A phenylalanine at the end of a helix marks this site, which it shares with polar loop residues and a second helix carrying three methionines. The target is an ArnR1-like winged helix-turn-helix domain-containing protein from Thermocladium, and our binder is a nanobody. Every structure and outcome here is computed; none is measured in an assay.

The target sequence: MEHVVQHVLTVLQFNSAVSKEHSIRVRDLARLINMGEDELRRIINDLSSNGYVELIDDAVFLTRKGMMRVMSKFS

The starting nanobody: QVQLQESGGGVVGPGGSLRLACAFSGRTSGIYLDAWFRQTPGEERDFVAAINRRNGITSYGDFVEGRFTITRDNAKNTVNLQMNFLKPEDTADYYCAAAVAVSEYDFKAYWGQGTQVTVSS

This is the structural model for those sequences.
Amino acid sequence: MEHVVQHVLTVLQFNSAVSKEHSIRVRDLARLINMGEDELRRIINDLSSNGYVELIDDAVFLTRKGMMRVMSKFS
Amino acid sequence: QVQLQESGGGVVGPGGSLRLACAFSGRTSGIYLDAWFRQTPGEERDFVAAINRRNGITSYGDFVEGRFTITRDNAKNTVNLQMNFLKPEDTADYYCAAAVAVSEYDFKAYWGQGTQVTVSS
């Protein structure tokens, strides 16, 4: 779970999904990560509830808190 | 290895401006993201700004409120943070960071040593 969460956040960061304007549709993100759409939605809902991403109009982007989370694992 | 060095910090009055620079040395070819973070004593680092080298897309912490601008100078191989309308709450150590791709969806982050910004009356 921790590794998968970090992977999702990294893919969002790498693809500049950092605002509503640059958000990625859940379907497209699932394809990029090679993950089932239902599984990804469960992960996104959890990330959204913790404030790491926002899900709007079936598209997701990384928040300020999410950027802090993805970058904090490196020193 | 990538090495980062910040400069441009200092002391300024409220409403003042500072321009931070981050210089890169070493193996810089894989950097895809440049960022600035800040930290006050006893708190975690907070996200300030980032710029993606691949497409130029920027992002900012919401507390920035349009006052800061991140830019990259390819000729000088620096990333800069123009900071305007500074407030006492902007007082912090400012760190530059870079994300280097190690595979298609994996990266390594490198951090500078920090430069102090103090906004005081």
């Amino acid at each position: 779970m921790e590794h998968v969460v970090q992977h999702v956040l990294t893919v969002l960061q790498f693809n500049s999904a950092v605002s509503k304007e640059h958000s990625i549709r859940v379907r497209d993100l699932a394809r990029l990560i090679n993950m089932g759409e239902d599984e990804l939605r469960r992960i996104i809902n959890d990330l959204s509830s913790n404030g790491y991403v926002e899900l709007i109009d079936d598209a997701v982007f990384l928040t300020r808190k999410g950027m802090m989370r993805v970058m904090s694992k490196f020193s | 290895q990538v090495q980062l060095q910040e400069s441009g910090g200092g002391v300024v009055g409220p409403g003042g401006s500072l321009r931070l620079a981050c210089a890169f040395s070493g193996r810089t070819s894989g950097i895809y993201l440049d960022a600035w973070f800040r930290q006050t004593p006893g708190e975690e680092r907070d996200f300030v700004a980032a710029i993606n080298r691949r497409n130029g897309i920027t992002s900012y912490g919401d507390f920035v409120e349009g006052r800061f601008t991140i830019t990259r100078d390819n000729a000088k191989n620096t990333v800069n943070l123009q900071m305007n309308f500074l407030k006492p709450e902007d007082t912090a150590d400012y760190y530059c960071a870079a994300a280097v791709a190690v595979s298609e969806y994996d990266f390594k982050a490198y951090w500078g040593q920090g430069t102090q910004v103090t906004v005081s009356s």

We number each chain sequentially, without an antibody scheme. Each variant changes the nanobody and is compared with the working design, the best so far.

## Positions 57 and 97

We begin with Ile57 to Val and Ala97 to His, which together are expected to reduce affinity greatly. Ile57, in CDR2, rests against the target's Ser16 and His22, while Ala97, in CDR3, grazes its Met71. The variant has no reliable modelled pose, so we cannot trace the damage to either change.

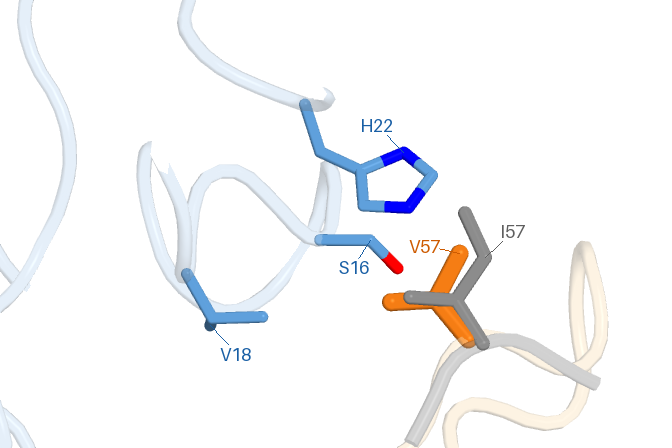
Ile57 to Val near target Ser16, Val18 and His22, with the old side chain gray, the new one orange and target residues blue. Throughout, dashed lines are the polar contacts of just the one model drawn; only those that persist from model to model count as bonds in the text.

## Position 59

Changing Ser59 to Glu in CDR2 is expected to reduce affinity. Glutamate keeps serine's contact with target Val18 and adds a hydrogen bond to Ser19, but the binder's Phe63 and Tyr105 lose their contacts. A longer side chain may fit poorly here.

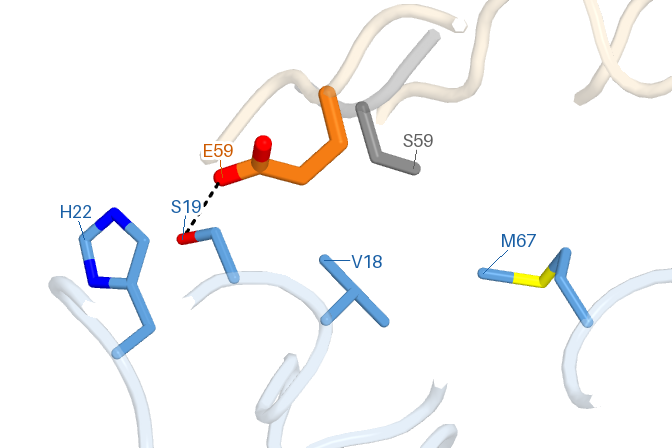
Ser59 to Glu beside target Val18, Ser19, His22 and Met67.

## Positions 32 and 33

With Tyr32 to Gly and Leu33 to Ala, we expect a large reduction in affinity. Both original CDR1 residues lie against target Gln13; the tyrosine also hydrogen-bonds to it and touches Phe14. No dependable pose emerges, plausibly because so much contact surface is removed at once.

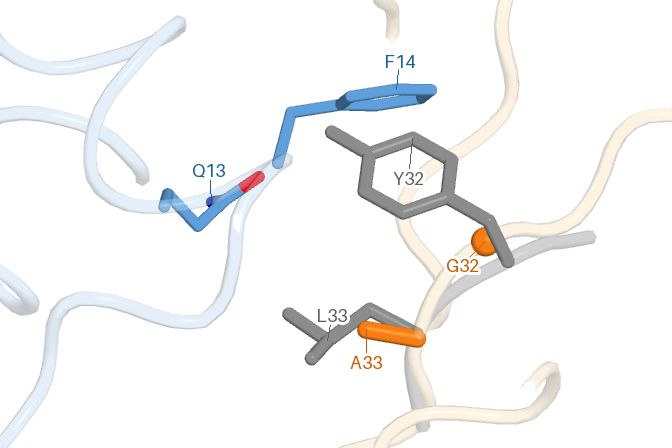
Tyr32 to Gly and Leu33 to Ala, laid onto the earlier pose, with target Gln13 and Phe14.

## Positions 104 and 109

Glu104 to Gly and Ala109 to Thr, both in CDR3, are expected to leave affinity about the same. Position 104 only brushes target Phe14 either way. Threonine trades alanine's packing against target Phe74 for a hydrogen bond to the Met71 backbone. We keep the starting design.

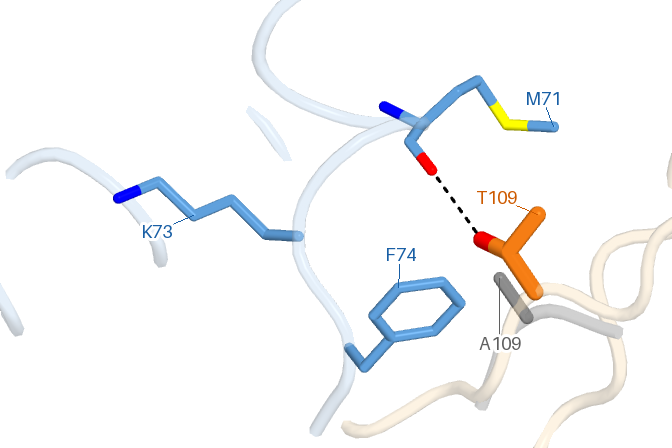
Ala109 to Thr near target Met71, Lys73 and Phe74.

## Position 52

Next comes Asn52 to Gln in CDR2, and expected affinity falls. Asparagine hydrogen-bonds to the target's Ser16 and Phe14 backbone. Glutamine, one carbon longer, bonds to the Gln13 backbone instead and merely leans on Ser16. The binder's Arg54 also stops packing against Phe14, so the relocated amide may disturb the loop.

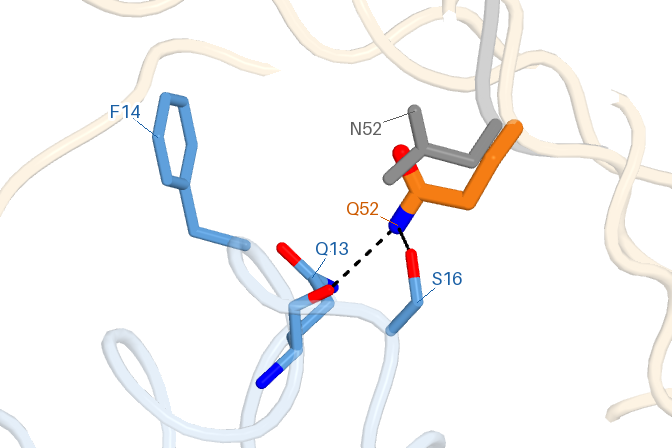
Asn52 to Gln with target Gln13, Phe14 and Ser16.

## Position 105

Tyr105 to Leu, in CDR3, is expected to enhance affinity. Tyrosine touches target Val11, whereas leucine settles against His7, a turn earlier on that helix. A compact hydrophobic side chain may fit this edge more easily. Leu105 enters the working design.

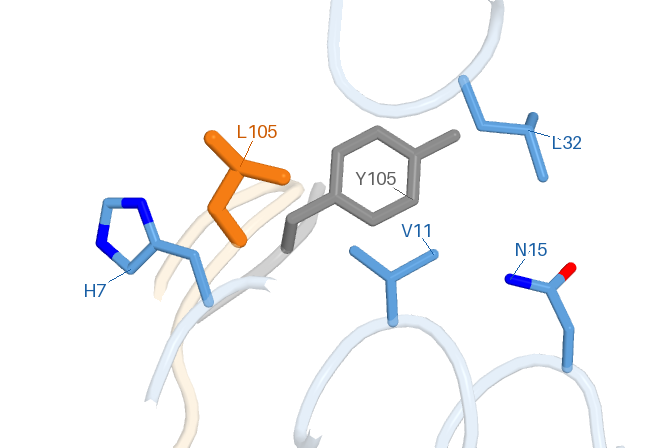
Tyr105 to Leu near target His7, Val11, Asn15 and Leu32.

## Position 32

When we change Tyr32 to Trp, expected affinity drops sharply. The larger ring still covers target Gln13 and Phe14, but the hydrogen bond to Gln13 disappears, as do some framework contacts. This suggests that tyrosine's hydroxyl or its size matters beyond simply being aromatic.

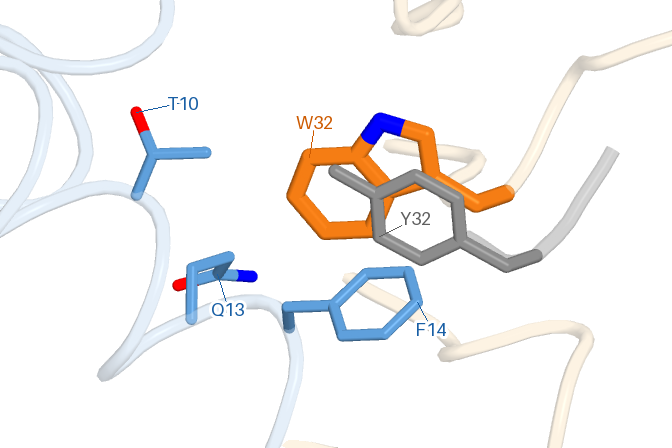
Tyr32 to Trp against target Thr10, Gln13 and Phe14.

## Position 54

Arg54 to Lys, in CDR2, is expected to reduce affinity greatly. Arginine lies against target Phe14 and hydrogen-bonds to its backbone, while lysine finds no lasting contact. Both are positive, so arginine's flat guanidinium group, with its several donors, is probably what counts.

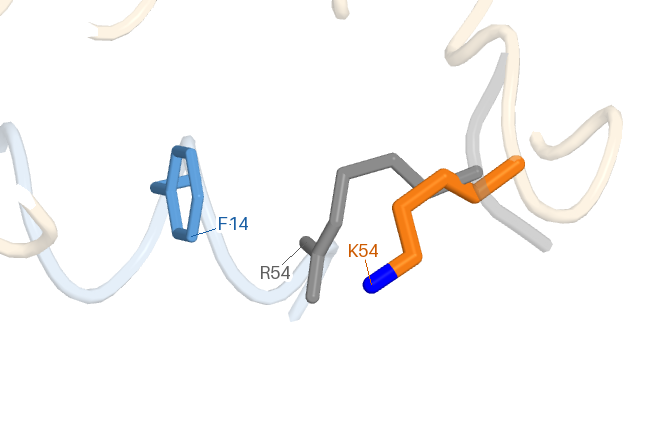
Arg54 to Lys beside target Phe14.

## Positions 50 and 105

Pairing Ala50 to Thr with Leu105 to Met is expected to reduce affinity. In CDR2, threonine firms up alanine's marginal contact with target Met67. Methionine retains target His7 and reaches its Val11 and Ile33. Yet the binder loses Asp62's salt bridge to Arg64 and Asn52's bond to Phe14, which may outweigh the added packing.

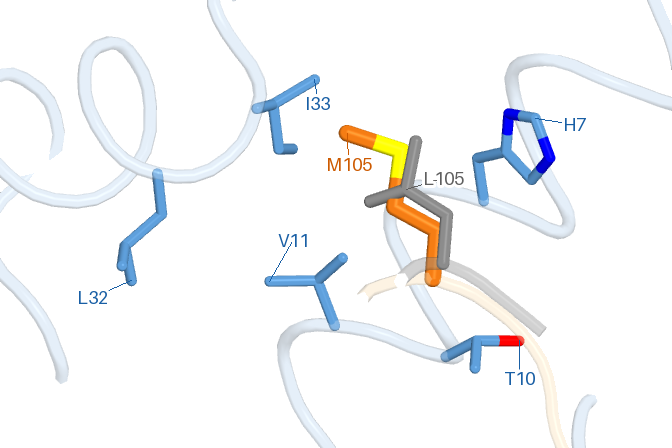
Leu105 to Met near target His7, Thr10, Val11, Leu32 and Ile33.

## Position 54 again

For Arg54 to Val, we expect a steep reduction in affinity. Valine keeps neither the packing nor the hydrogen bond at target Phe14. A short hydrophobic side chain apparently replaces arginine no better than lysine does.

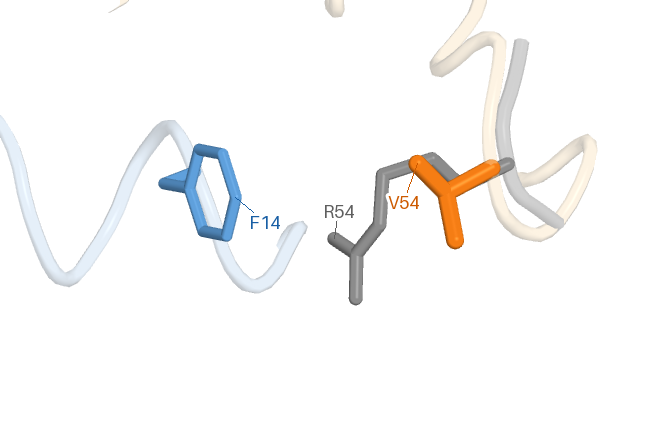
Arg54 to Val beside target Phe14.

## Positions 52 and 107

Asn52 to Met together with Phe107 to Pro is expected to enhance affinity. Methionine gives up both of asparagine's hydrogen bonds and packs against target Ser16. In CDR3, proline keeps target Thr10 and exchanges Val70 and Met71 for Phe74. Meanwhile, the binder's Ser59 gains a bond to the Val18 backbone, and its Arg45 meets Met68.

The interface may be settling differently, though neither change can take sole credit. We carry both forward, noting that asparagine's bonds are dispensable in this setting.

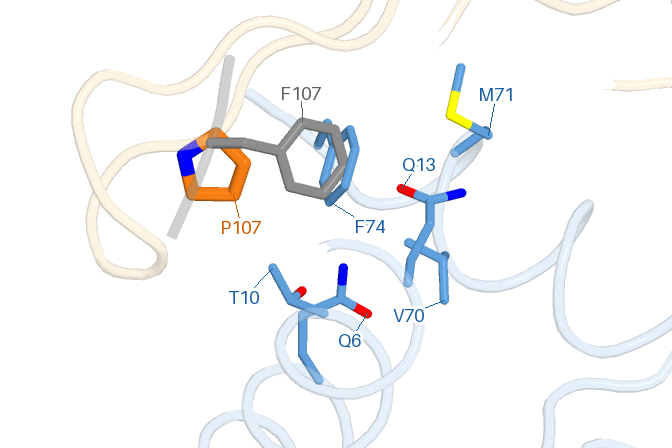
Phe107 to Pro among target Gln6, Thr10, Gln13, Val70, Met71 and Phe74.

## Position 109

Here we change Ala109 to Met, and expect much reduced affinity. Its contact moves from target Phe74 to Met71, while the binder's Phe37 and Arg45 let go of Met68. Threonine was tolerated here in a paired change, so methionine's length may be what unsettles the framework.

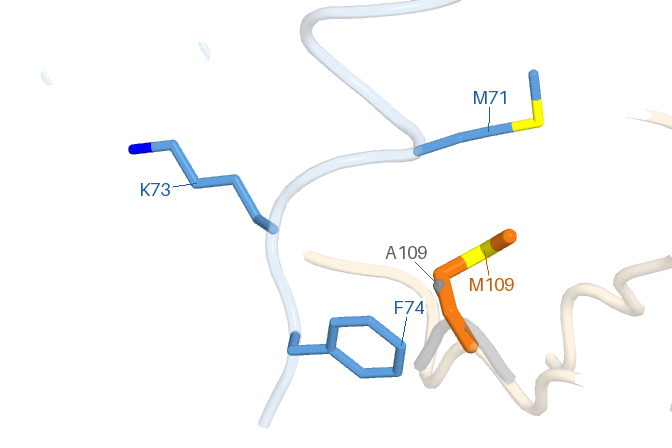
Ala109 to Met near target Met71, Lys73 and Phe74.

## Positions 50 and 107

With Ala50 to Val and Pro107 to Tyr, expected affinity rises. Where alanine scarcely reaches target Met67, valine contacts both Met67 and Val18, a good hydrophobic match. Tyrosine keeps target Thr10 and Phe74, adds Phe14, and uses its backbone for two hydrogen bonds to Ser75. Either change could contribute, and both join the working design.

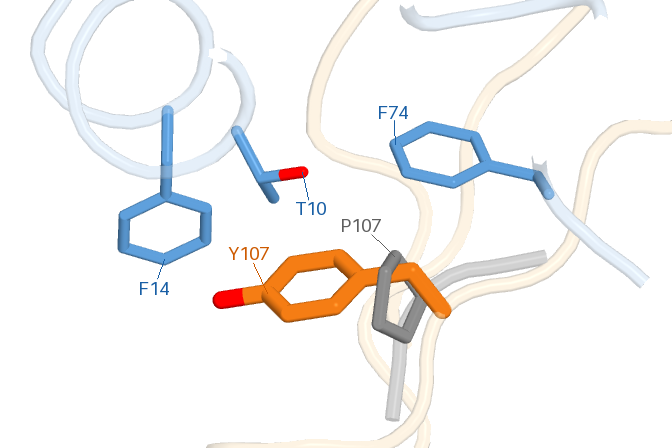
Pro107 to Tyr with target Thr10, Phe14 and Phe74.

## Positions 59 and 107

Ser59 to Phe with Tyr107 to Leu is expected to reduce affinity substantially. Phenylalanine spreads onto target Arg64 and Met67 but loses the hydrogen bond to Val18. Leucine retains target Thr10 and Phe74 while giving up Phe14 and the Ser75 bonds. The pose shifts, perhaps from crowding at one position and lost support at the other.

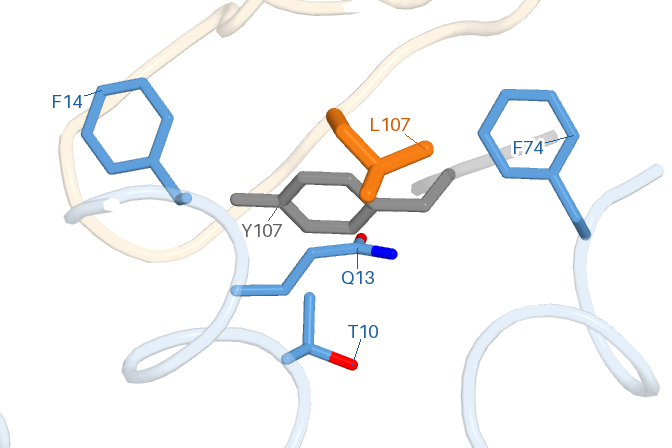
Tyr107 to Leu near target Thr10, Gln13, Phe14 and Phe74.

## Positions 106 and 107

Now take Asp106 to Ser and Tyr107 to Asp: a large reduction in affinity is expected. Position 106 loses its faint contact with target Ser75. Aspartate at 107 still touches target Thr10 and Phe74, but loses Phe14 and the Ser75 bonds. A carboxylate probably suits these aromatic surroundings poorly, though the changes are not separated.

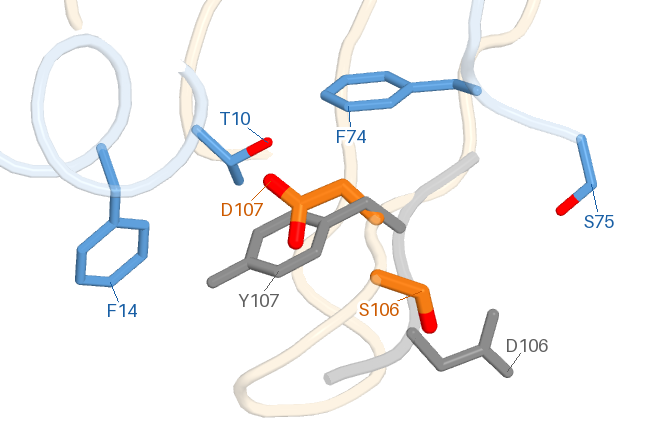
Tyr107 to Asp and Asp106 to Ser with target Thr10, Phe14, Phe74 and Ser75.

## Positions 99 and 108

Two CDR3 changes, Ala99 to Asn and Lys108 to Gln, are expected to reduce affinity. Asparagine keeps target Met71 and trades Phe74 for a hydrogen bond to Gln13. Position 108 goes from skimming target Phe74 and Ser75 to skimming Lys73. The binder's Tyr107 loses both Ser75 bonds, which may cost more than the new bond returns.

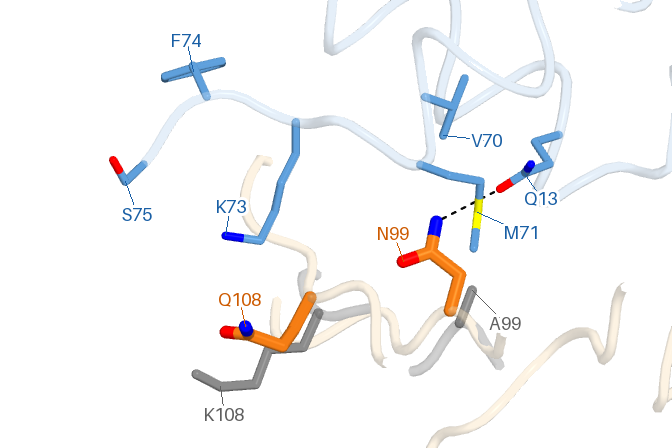
Ala99 to Asn and Lys108 to Gln near target Gln13, Met71, Lys73, Phe74 and Ser75.

## Position 59 again

Ser59 to Lys brings a large expected reduction in affinity. Lysine preserves both interactions with target Val18 and extends to Thr63 and Met67. However, the binder's Val50 loses Val18 and its Phe37 loses Met67. Acidic, aromatic and basic replacements have all appeared in poorer variants, suggesting that size is the difficulty.

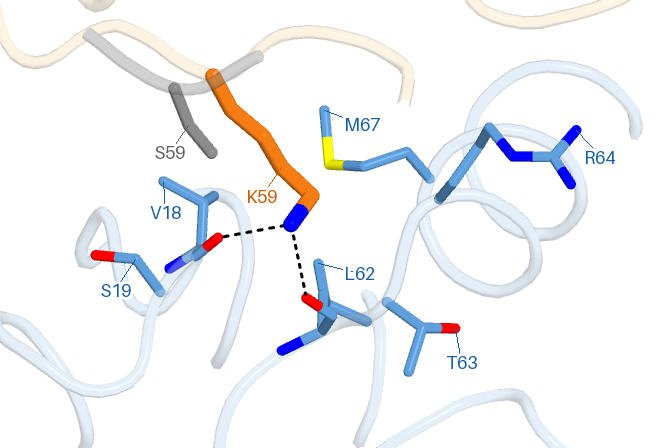
Ser59 to Lys among target Val18, Ser19, Thr63, Arg64 and Met67.

## Position 99

Changing Ala99 to Phe is expected to reduce affinity greatly. The ring touches the same target residues as alanine, Met71 and Phe74. Yet the binder's Phe37 loses Met67 and Met68, and Arg45 also loses Met68, as though the bulk pries the framework out of place.

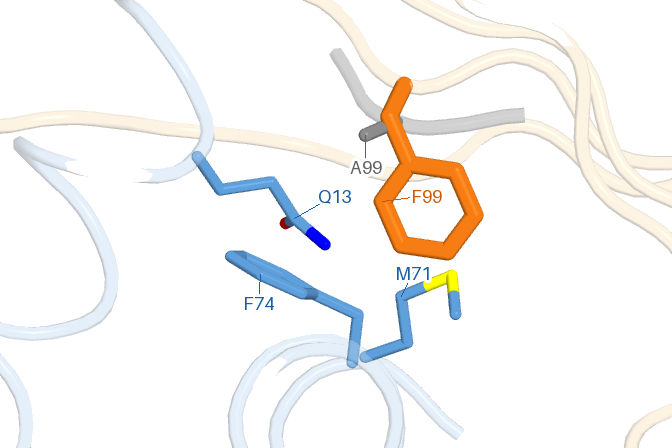
Ala99 to Phe with target Gln13, Met71 and Phe74.

## Position 99 again

With Ala99 to Tyr, expected affinity falls far below the working design's. Tyrosine keeps target Met71 and hydrogen-bonds to its backbone, but loses Phe74. The pose moves, and the binder's Asp46 loses its salt bridge to Arg64. Again, there seems to be little room beyond a methyl group.

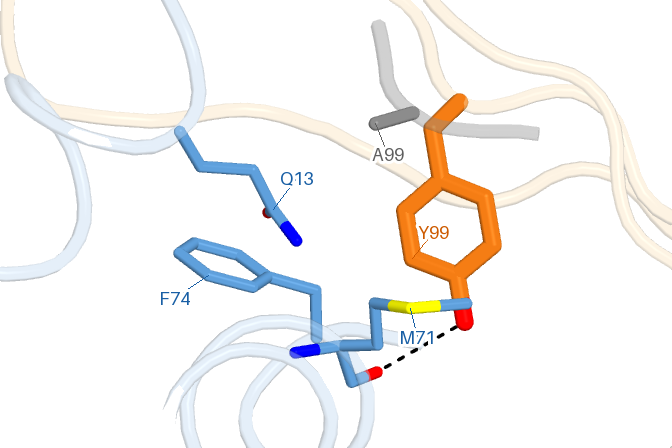
Ala99 to Tyr with target Gln13, Met71 and Phe74.

## What the target wants

The best design carries Ala50 to Val, Asn52 to Met, Tyr105 to Leu and Phe107 to Tyr. Its interface is confidently modelled, and it is expected to have much greater affinity than the start.

Its sequence: QVQLQESGGGVVGPGGSLRLACAFSGRTSGIYLDAWFRQTPGEERDFVAVIMRRNGITSYGDFVEGRFTITRDNAKNTVNLQMNFLKPEDTADYYCAAAVAVSELDYKAYWGQGTQVTVSS

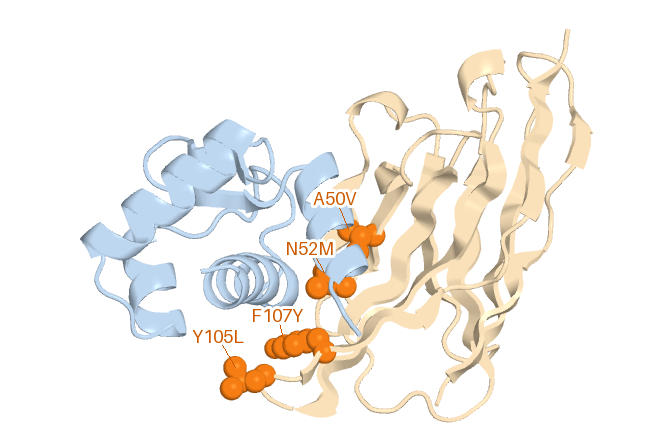
The final complex, with the target pale blue, the binder pale orange and side chains that differ from the start as orange spheres.

The predictions favor hydrophobic cover for the target's Met67, Met68 and Met71, supplied by the binder's Phe37, Phe47, Val50 and Trp111, with acidic Asp46 and Asp62 facing target Arg64. Around the target's Gln13 and Phe14, they favor two tyrosines: Tyr32 bonding to Gln13, and Tyr107 spanning Phe14 and Phe74 while its backbone holds Ser75.

In the binder, Met52 packs against target Ser16, and Asn55 bonds to it. Leu105 and Arg54 are favored over the alternatives tried, although neither has a steady contact in the final model.

Finally, the predictions favor small side chains at binder positions 59, 99 and 109. Avoid bulk there, even when it offers a new contact, because it tends to cost contacts elsewhere in the interface.